Nanobody design against an MmcQ/YjbR family protein from Chitinivorax

The surface covered by the nanobody ran from a helical stretch of the target, across a short piece of strand, into a loop containing prolines and aromatic residues. The target was a putative DNA-binding protein of the MmcQ/YjbR family from Chitinivorax, possibly a single domain of it. All structures and effects on binding described here were computed, and none was tested experimentally.

Target sequence: MNFADMQSLCQTLPGSERDVKWGDAECHCVAGKMYAIFGLEHTPPRRLSIKVDAERFLELTDQPGIEPAPYLARYHWVMLTTDCPLPGDAIATLIRESHRLIVAKLPAKQRRLLTQAVSEGA

Starting nanobody sequence: EVQLVESGGGLVQAGESLRLSCAASGSISGVDMMGWYRQPPGKQREGVAAIFVDGSTAYAESVKGRFAISKANAKNTVYLQMNSLRPEDTAVYYCKVFAGGRSYWGQGTQVTVSS

Structure prediction before any mutation:
Amino acid sequence: MNFADMQSLCQTLPGSERDVKWGDAECHCVAGKMYAIFGLEHTPPRRLSIKVDAERFLELTDQPGIEPAPYLARYHWVMLTTDCPLPGDAIATLIRESHRLIVAKLPAKQRRLLTQAVSEGA
Amino acid sequence: EVQLVESGGGLVQAGESLRLSCAASGSISGVDMMGWYRQPPGKQREGVAAIFVDGSTAYAESVKGRFAISKANAKNTVYLQMNSLRPEDTAVYYCKVFAGGRSYWGQGTQVTVSS
């Protein structure tokens, strides 16, 4: 996995804002809610945590390089490390899905603002 | 050191039920998740069910409505009630505990469902 490419992908997603939390976590947020977290103990990062659907959580966490995310497992977050066997395009899809899952829980006004921002992005 | 011991497996006929249990021995703290995974003959291991510290659950689509996961916090024990068993449920069932940022696995217990 190329973590720098995944950091760059996050910056392209509608409404995405980067925020460093706890001194050691690069959080990518939409409307103040995290959808991707990179560990800052390395440059480039070597771990990425994202939200997935409950069924995907079980499908993903049976293998090395994909574990439940510490403290966030009950919200169906997984942590991907350098041992993650997924190809880059599959990881990119999971990141977009994490963003989508968070956006889906936002009030309709905020969702409409994100749609307007996408329409203006060229 | 944490050791997980599964029990409750066996041979049953299709349509019958089994209850698996998994007890964690040793000192374990910071349990975030307990779960069941299975490896069918000749196939990759797959997730079956998980229960989290707040009691919420997740299930594989193939077992929803038939299997129920539960836990006894005081015993660090997780259970899997398997109802309406089918031949395709035949597998080695493994207990998993995620605690303190680490995953621990049991040795597995065989479940065989005959037609």
């Amino acid at each position: 996995m190329n973590f720098a490419d995944m950091q760059s992908l996050c910056q392209t997603l509608p409404g995405s804002e980067r925020d460093v939390k706890w001194g050691d976590a690069e959080c990518h947020c939409v409307a103040g809610k995290m959808y991707a977290i990179f560990g800052l103990e390395h440059t480039p990062p070597r771990r990425l945590s994202i939200k997935v659907d409950a069924e995907r959580f079980l499908e993903l966490t049976d293998q090395p390089g994909i574990e439940p995310a510490p403290y966030l497992a009950r919200y169906h977050w997984v942590m991907l490390t350098t041992d993650c066997p997924l190809p880059g395009d599959a990881i990119a899809t999971l990141i977009r899905e994490s963003h989508r899952l968070i956006v889906a829980k936002l009030p309709a006004k905020q969702r409409r603002l994100l749609t307007q921002a996408v329409s203006e992005g060229a | 050191e944490v050791q997980l011991v599964e029990s409750g497996g066996g041979l049953v006929q299709a349509g019958e039920s089994l209850r698996l249990s998994c007890a964690a021995s040793g000192s374990i703290s910071g349990v975030d998740m307990m779960g069941w995974y299975r490896q069918p003959p000749g196939k990759q291991r797959e997730g079956v069910a998980a229960i989290f510290v707040d009691g919420s659950t997740a299930y594989a689509e193939s077992v929803k409505g038939r299997f129920a996961i539960s836990k006894a916090n005081a015993k660090n024990t997780v259970y899997l009630q398997m109802n309406s068993l089918r031949p395709e449920d035949t597998a080695v069932y493994y207990c998993k505990v995620f605690a303190g940022g680490r995953s621990y696995w049991g040795q597995g217990t065989q479940v065989t469902v005959s037609s």

Numbering runs sequentially along each chain rather than following an antibody scheme. In the starting model, the nanobody's Met33 (CDR1) lay against target Phe57 and Pro68. In CDR2, Phe52 rested on target Phe57, Ala73, Arg74 and His76, and Asp54 touched Arg74. Framework Tyr37 met target Thr61 and Asp62, while framework Glu61 sat near the like charge of target Glu55. From CDR3, Phe98 covered target Pro68 and Pro70, Lys96 formed a salt bridge with Glu67, and Ser103 hydrogen-bonded to that same glutamate. Each step made one change to the working design, the best up to that point, and was compared with it.

The first step, S103R in CDR3, ranked worse. The serine had hydrogen-bonded to target Glu67, and although arginine might seem a natural partner for an acid, the variant could not be placed with confidence. Its length may have been awkward where nanobody Lys96 already paired with that glutamate. Ser103 stayed.

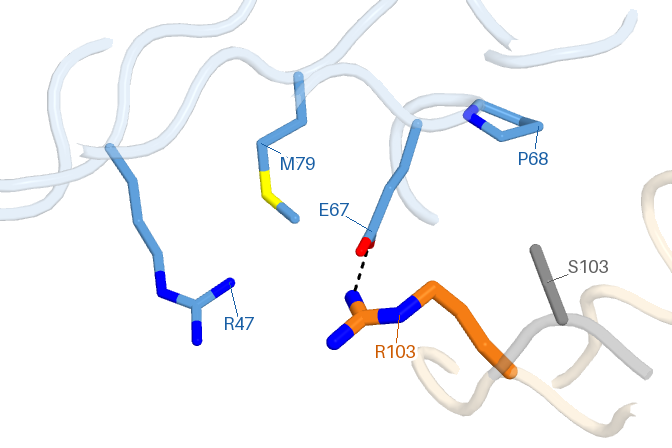
S103R with target Arg47, Glu67, Pro68 and Met79, showing the old side chain in gray, the new one in orange and target residues in blue. Only one of the repeated predictions is pictured each time, with dashes for its possible hydrogen bonds; the discussion ignores those that don't recur across predictions.

A58I in CDR2 was predicted to be strongly advantageous. Alanine had only grazed target Ala54, Leu58 and His76, whereas isoleucine packed against target Phe57 and Leu58. The larger branched side chain probably filled empty space beside this hydrophobic face of the helix. Framework Arg45 also gained packing and a salt bridge with target Asp62. The variant became the working design.

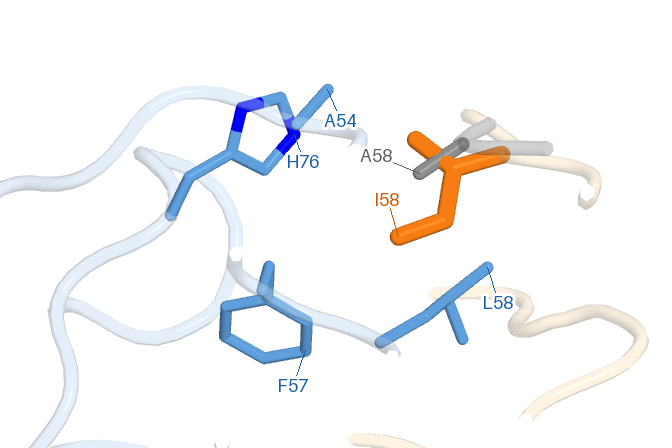
A58I with target Ala54, Phe57, Leu58 and His76.

D32N in CDR1 was inferior by the score. Aspartate had made only glancing contact with target Pro70, Tyr71 and Ala73, and the neutral amide instead hydrogen-bonded to the backbone of Pro68 and Ala69. However, nanobody Lys96 and Ser103 lost their bonds to Glu67, and Phe98 came off Pro70. Those CDR3 losses apparently outweighed the new bonds, and Asp32 was kept.

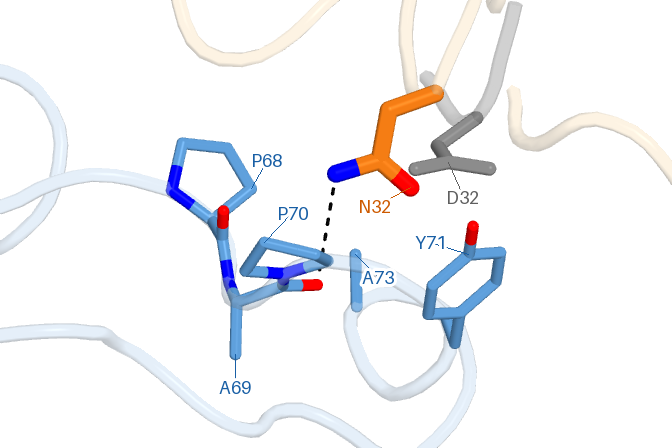
D32N with target Pro68, Ala69, Pro70, Tyr71 and Ala73.

I58G ranked far worse. Glycine removed the side chain that had lain on target Phe57 and Leu58, and no reliable binding pose emerged. Lost hydrophobic contact was a likely cause, perhaps along with a more flexible backbone. The working design kept isoleucine.

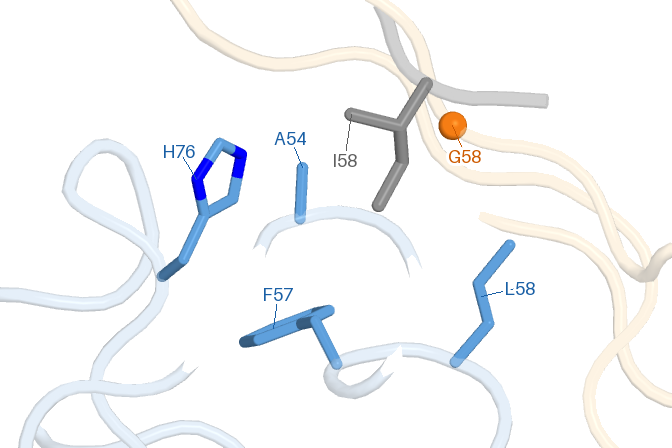
I58G with target Ala54, Phe57, Leu58 and His76.

With I58V, the prediction was damaging. Valine, one carbon smaller, touched target Ala54, Leu58 and His76 but no longer packed on Phe57, and nanobody Glu61 again came close to target Glu55. This suggested that branching was not enough without the reach of isoleucine, which remained in place.

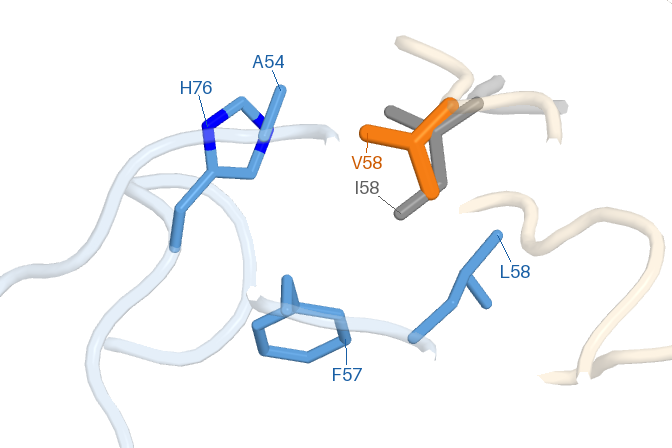
I58V with target Ala54, Phe57, Leu58 and His76.

F52A in CDR2 was far inferior by the score. The phenyl ring had connected target Phe57 on the helix with Ala73, Arg74 and His76 in the loop, and without it the model found no convincing arrangement. A methyl group presumably could not span that gap, and the change was dropped.

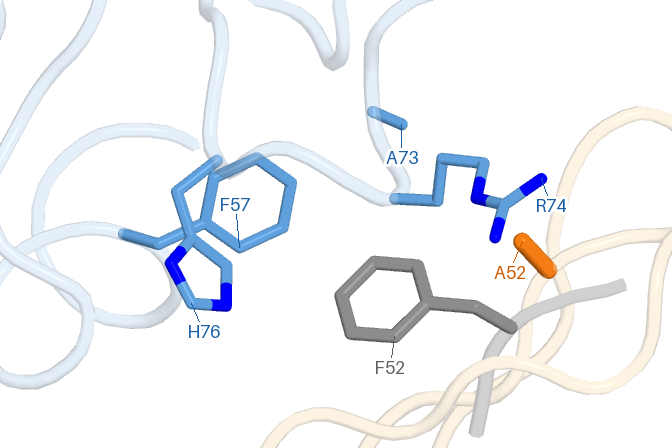
F52A with target Phe57, Ala73, Arg74 and His76.

D32Y was predicted to be severely damaging. It replaced a small acid at the edge of target Pro70, Tyr71 and Ala73 with a bulky neutral ring, and the placement of the nanobody became uncertain. Either the bulk or the lost charge could have been responsible. Asp32 stayed.

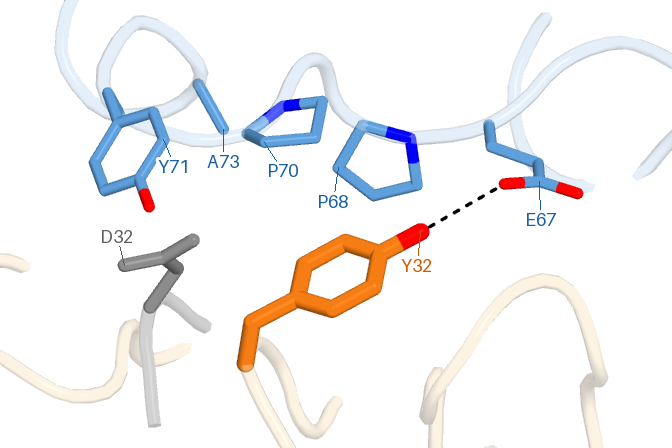
D32Y with target Glu67, Pro68, Pro70, Tyr71 and Ala73.

The next step, D32L, ranked much worse. Leucine gave up the aspartate's light contacts and merely brushed target Pro68. Elsewhere, nanobody Tyr37 lost its hydrogen bond to Thr61, Arg45 its packing on Asp62, and Phe52 its contact with His76. A hydrophobic side chain here seemed to gain little from the nearby prolines while unsettling the wider interface, and it was not kept.

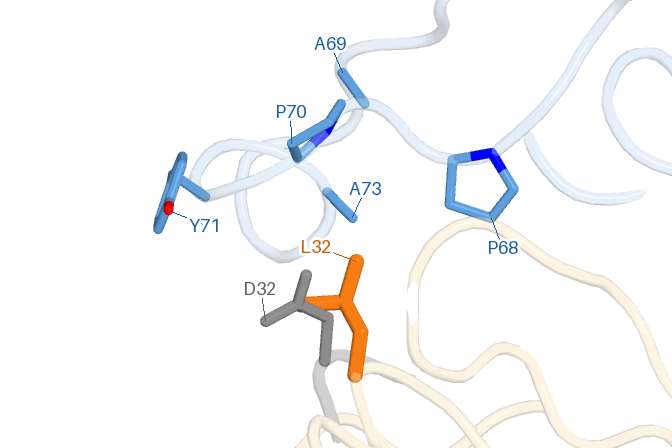
D32L with target Pro68, Ala69, Pro70, Tyr71 and Ala73.

For F52D, the predicted damage was large. Aspartate might in principle have paired with target Arg74, but no dependable pose was obtained. A short, charged side chain was probably a poor substitute for a ring lying against target Phe57, Ala73 and His76 as well as that arginine. Phe52 was retained.

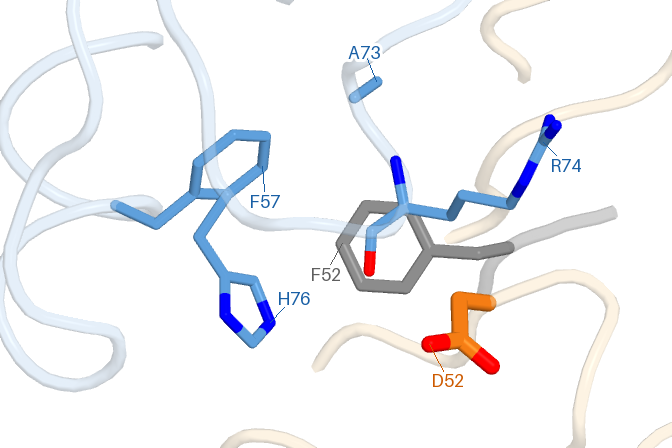
F52D with target Phe57, Ala73, Arg74 and His76.

M33L in CDR1 ranked worse. Leucine touched target Phe57 and Pro68 just as methionine had, but nanobody Lys96 lost its salt bridge to Glu67, Phe98 left Pro70, and Glu61 approached target Glu55. The flexible, unbranched methionine may have fitted without displacing its neighbors, and it stayed in the working design.

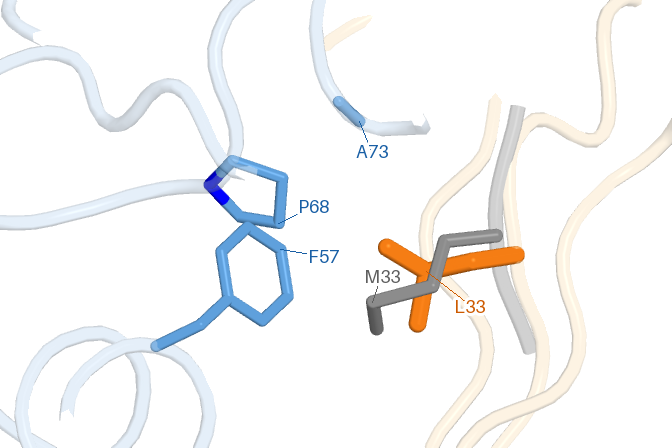
M33L with target Phe57, Pro68 and Ala73.

By the score, F98V in CDR3 was inferior. Phenylalanine had stretched across target Glu67, Pro68 and Pro70, while valine reached only Pro68. Aromatic rings pack well against proline, so the reduced coverage plausibly explained the result. The change was discarded.

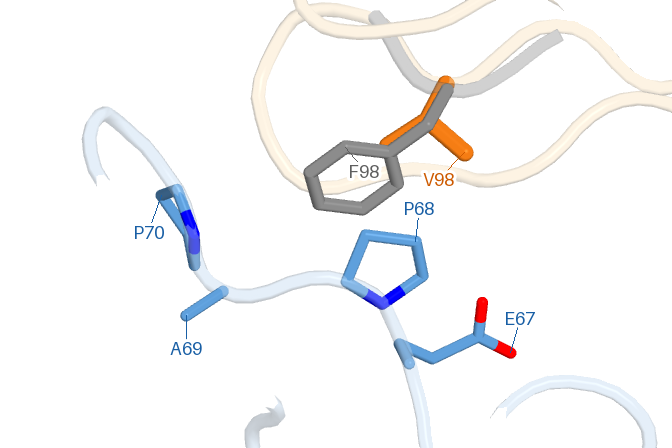
F98V with target Glu67, Pro68, Ala69 and Pro70.

S103Y ranked far worse. Tyrosine packed on target Glu67 and Pro68 and hydrogen-bonded to the backbone of Thr61, but the serine's bond to Glu67 disappeared, as did the salt bridge from nanobody Lys96. Together with the arginine result, this suggested that large side chains here interfered with the polar contacts around Glu67. Serine was kept.

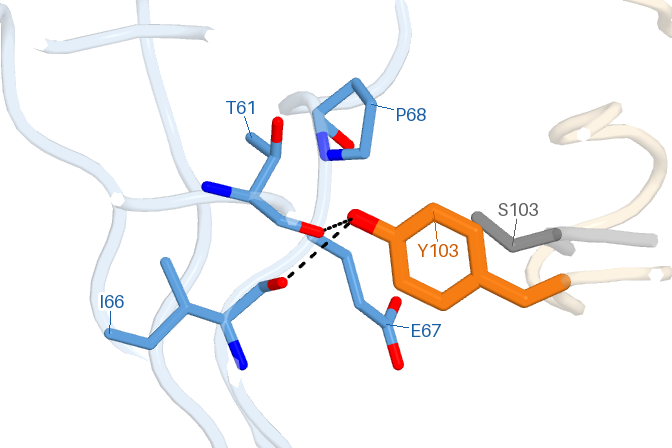
S103Y with target Thr61, Ile66, Glu67 and Pro68.

D32E was predicted to be advantageous. Where aspartate had hardly reached the target loop, glutamate packed on Pro70 and hydrogen-bonded to the backbone of Tyr71. The extra methylene apparently carried the same charged group within bonding distance. Nanobody Tyr37 also gained packing on Thr61, although Arg45 lost its packing and salt bridge with Asp62, and Glu61 moved near target Glu55. The change joined A58I in the working design.

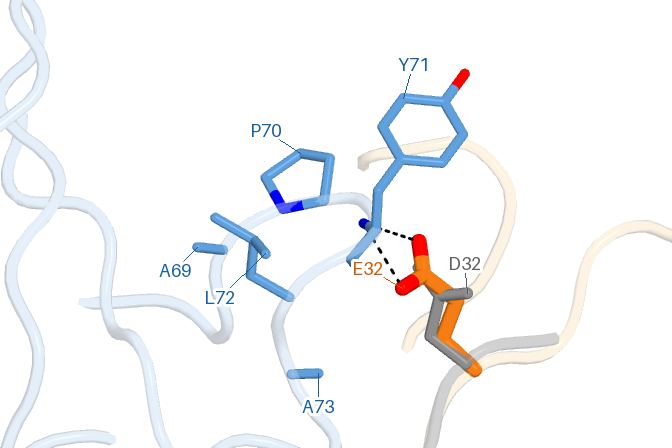
D32E with target Ala69, Pro70, Tyr71, Leu72 and Ala73.

I58A, restoring the starting residue, ranked worse. Alanine still touched target Leu58 but lost Phe57, which supported the idea that isoleucine helped by reaching both. The drop was smaller than the earlier gain from A58I, though Glu32 was now present. Ile58 remained.

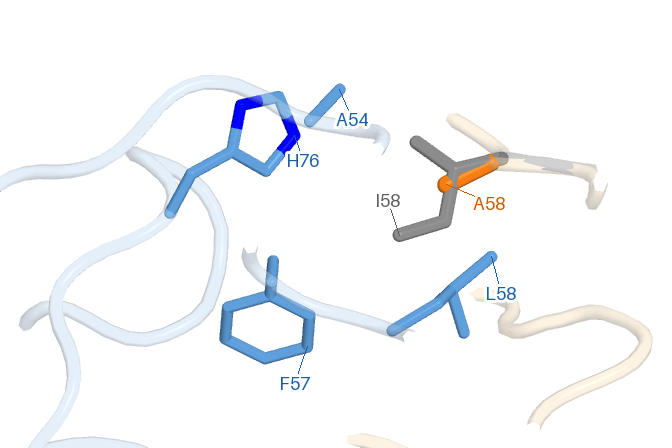
I58A with target Ala54, Phe57, Leu58 and His76.

F52Y was inferior by the score. Tyrosine met the same target residues as phenylalanine (Phe57, Ala73, Arg74 and His76), so the contacts did not explain the decline. The added hydroxyl may have lacked a partner. The working design kept Phe52.

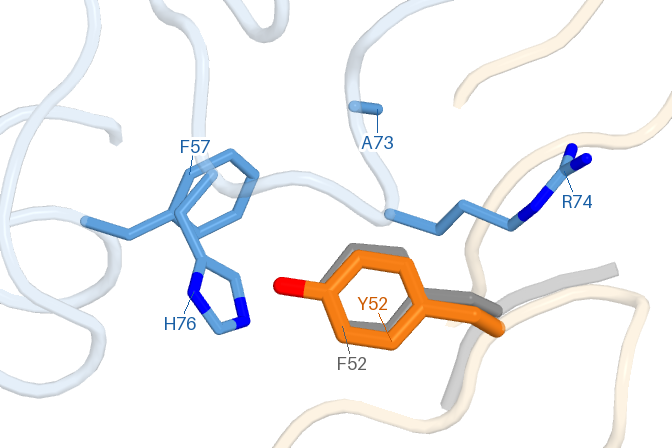
F52Y with target Phe57, Ala73, Arg74 and His76.

E32M was predicted to be highly damaging. Methionine packed on target Pro68 and Pro70 but lost the glutamate's hydrogen bond to the Tyr71 backbone. Nanobody Arg45 traded a backbone hydrogen bond for a salt bridge at Asp62 and Phe98 gained contact with Glu67, while Tyr37 lost packing on Thr61 and Phe52 left His76. Since every neutral residue tried here fared poorly, the carboxylate seemed to matter more than length alone. Glu32 stayed.

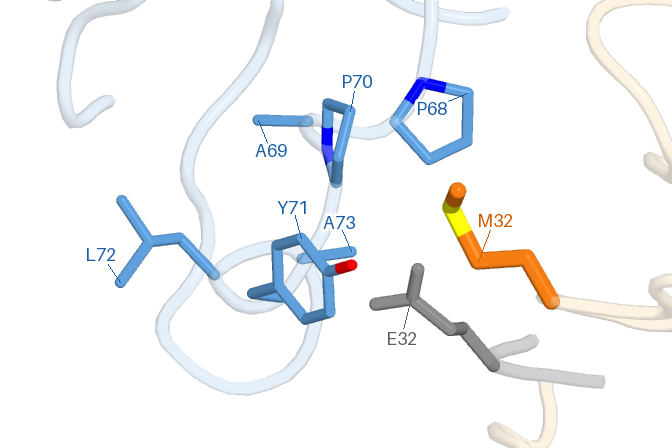
E32M with target Pro68, Ala69, Pro70, Tyr71, Leu72 and Ala73.

The best design overall carried A58I and D32E. It ranked far better than the start, and its predicted interface was moderately confident.

Final nanobody sequence: EVQLVESGGGLVQAGESLRLSCAASGSISGVEMMGWYRQPPGKQREGVAAIFVDGSTIYAESVKGRFAISKANAKNTVYLQMNSLRPEDTAVYYCKVFAGGRSYWGQGTQVTVSS

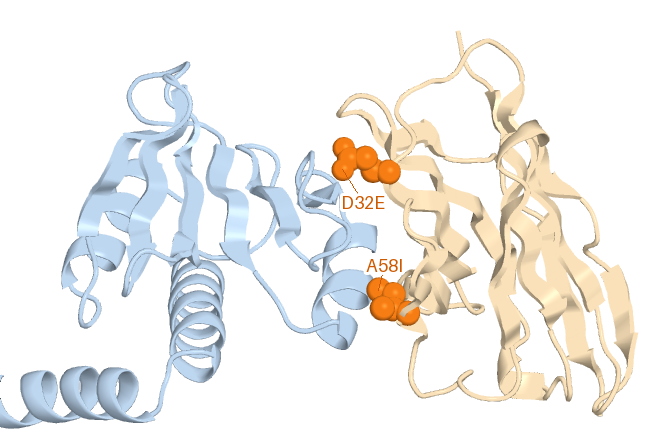
The final complex, with the target in pale blue, the nanobody in pale orange and the side chains that differ from the start as orange spheres.

The predictions favored a hydrophobic center around target Phe57, made of isoleucine at nanobody position 58, phenylalanine at 52 and methionine at 33, with Phe98 covering the target's Pro68 and Pro70. At the edges they favored specific polar groups: glutamate at position 32, long enough to reach the Tyr71 backbone, and a small serine at 103 that shared Glu67 with Lys96. Nanobody Tyr37, Arg45, Asp54 and Lys96 also contacted the target but were never varied, nor was Glu61, which remained near the like charge of Glu55. The models argued against smaller side chains at 52, 58 and 98, even close substitutes such as tyrosine at 52 or leucine at 33, bulky residues at 103, and neutral residues at 32.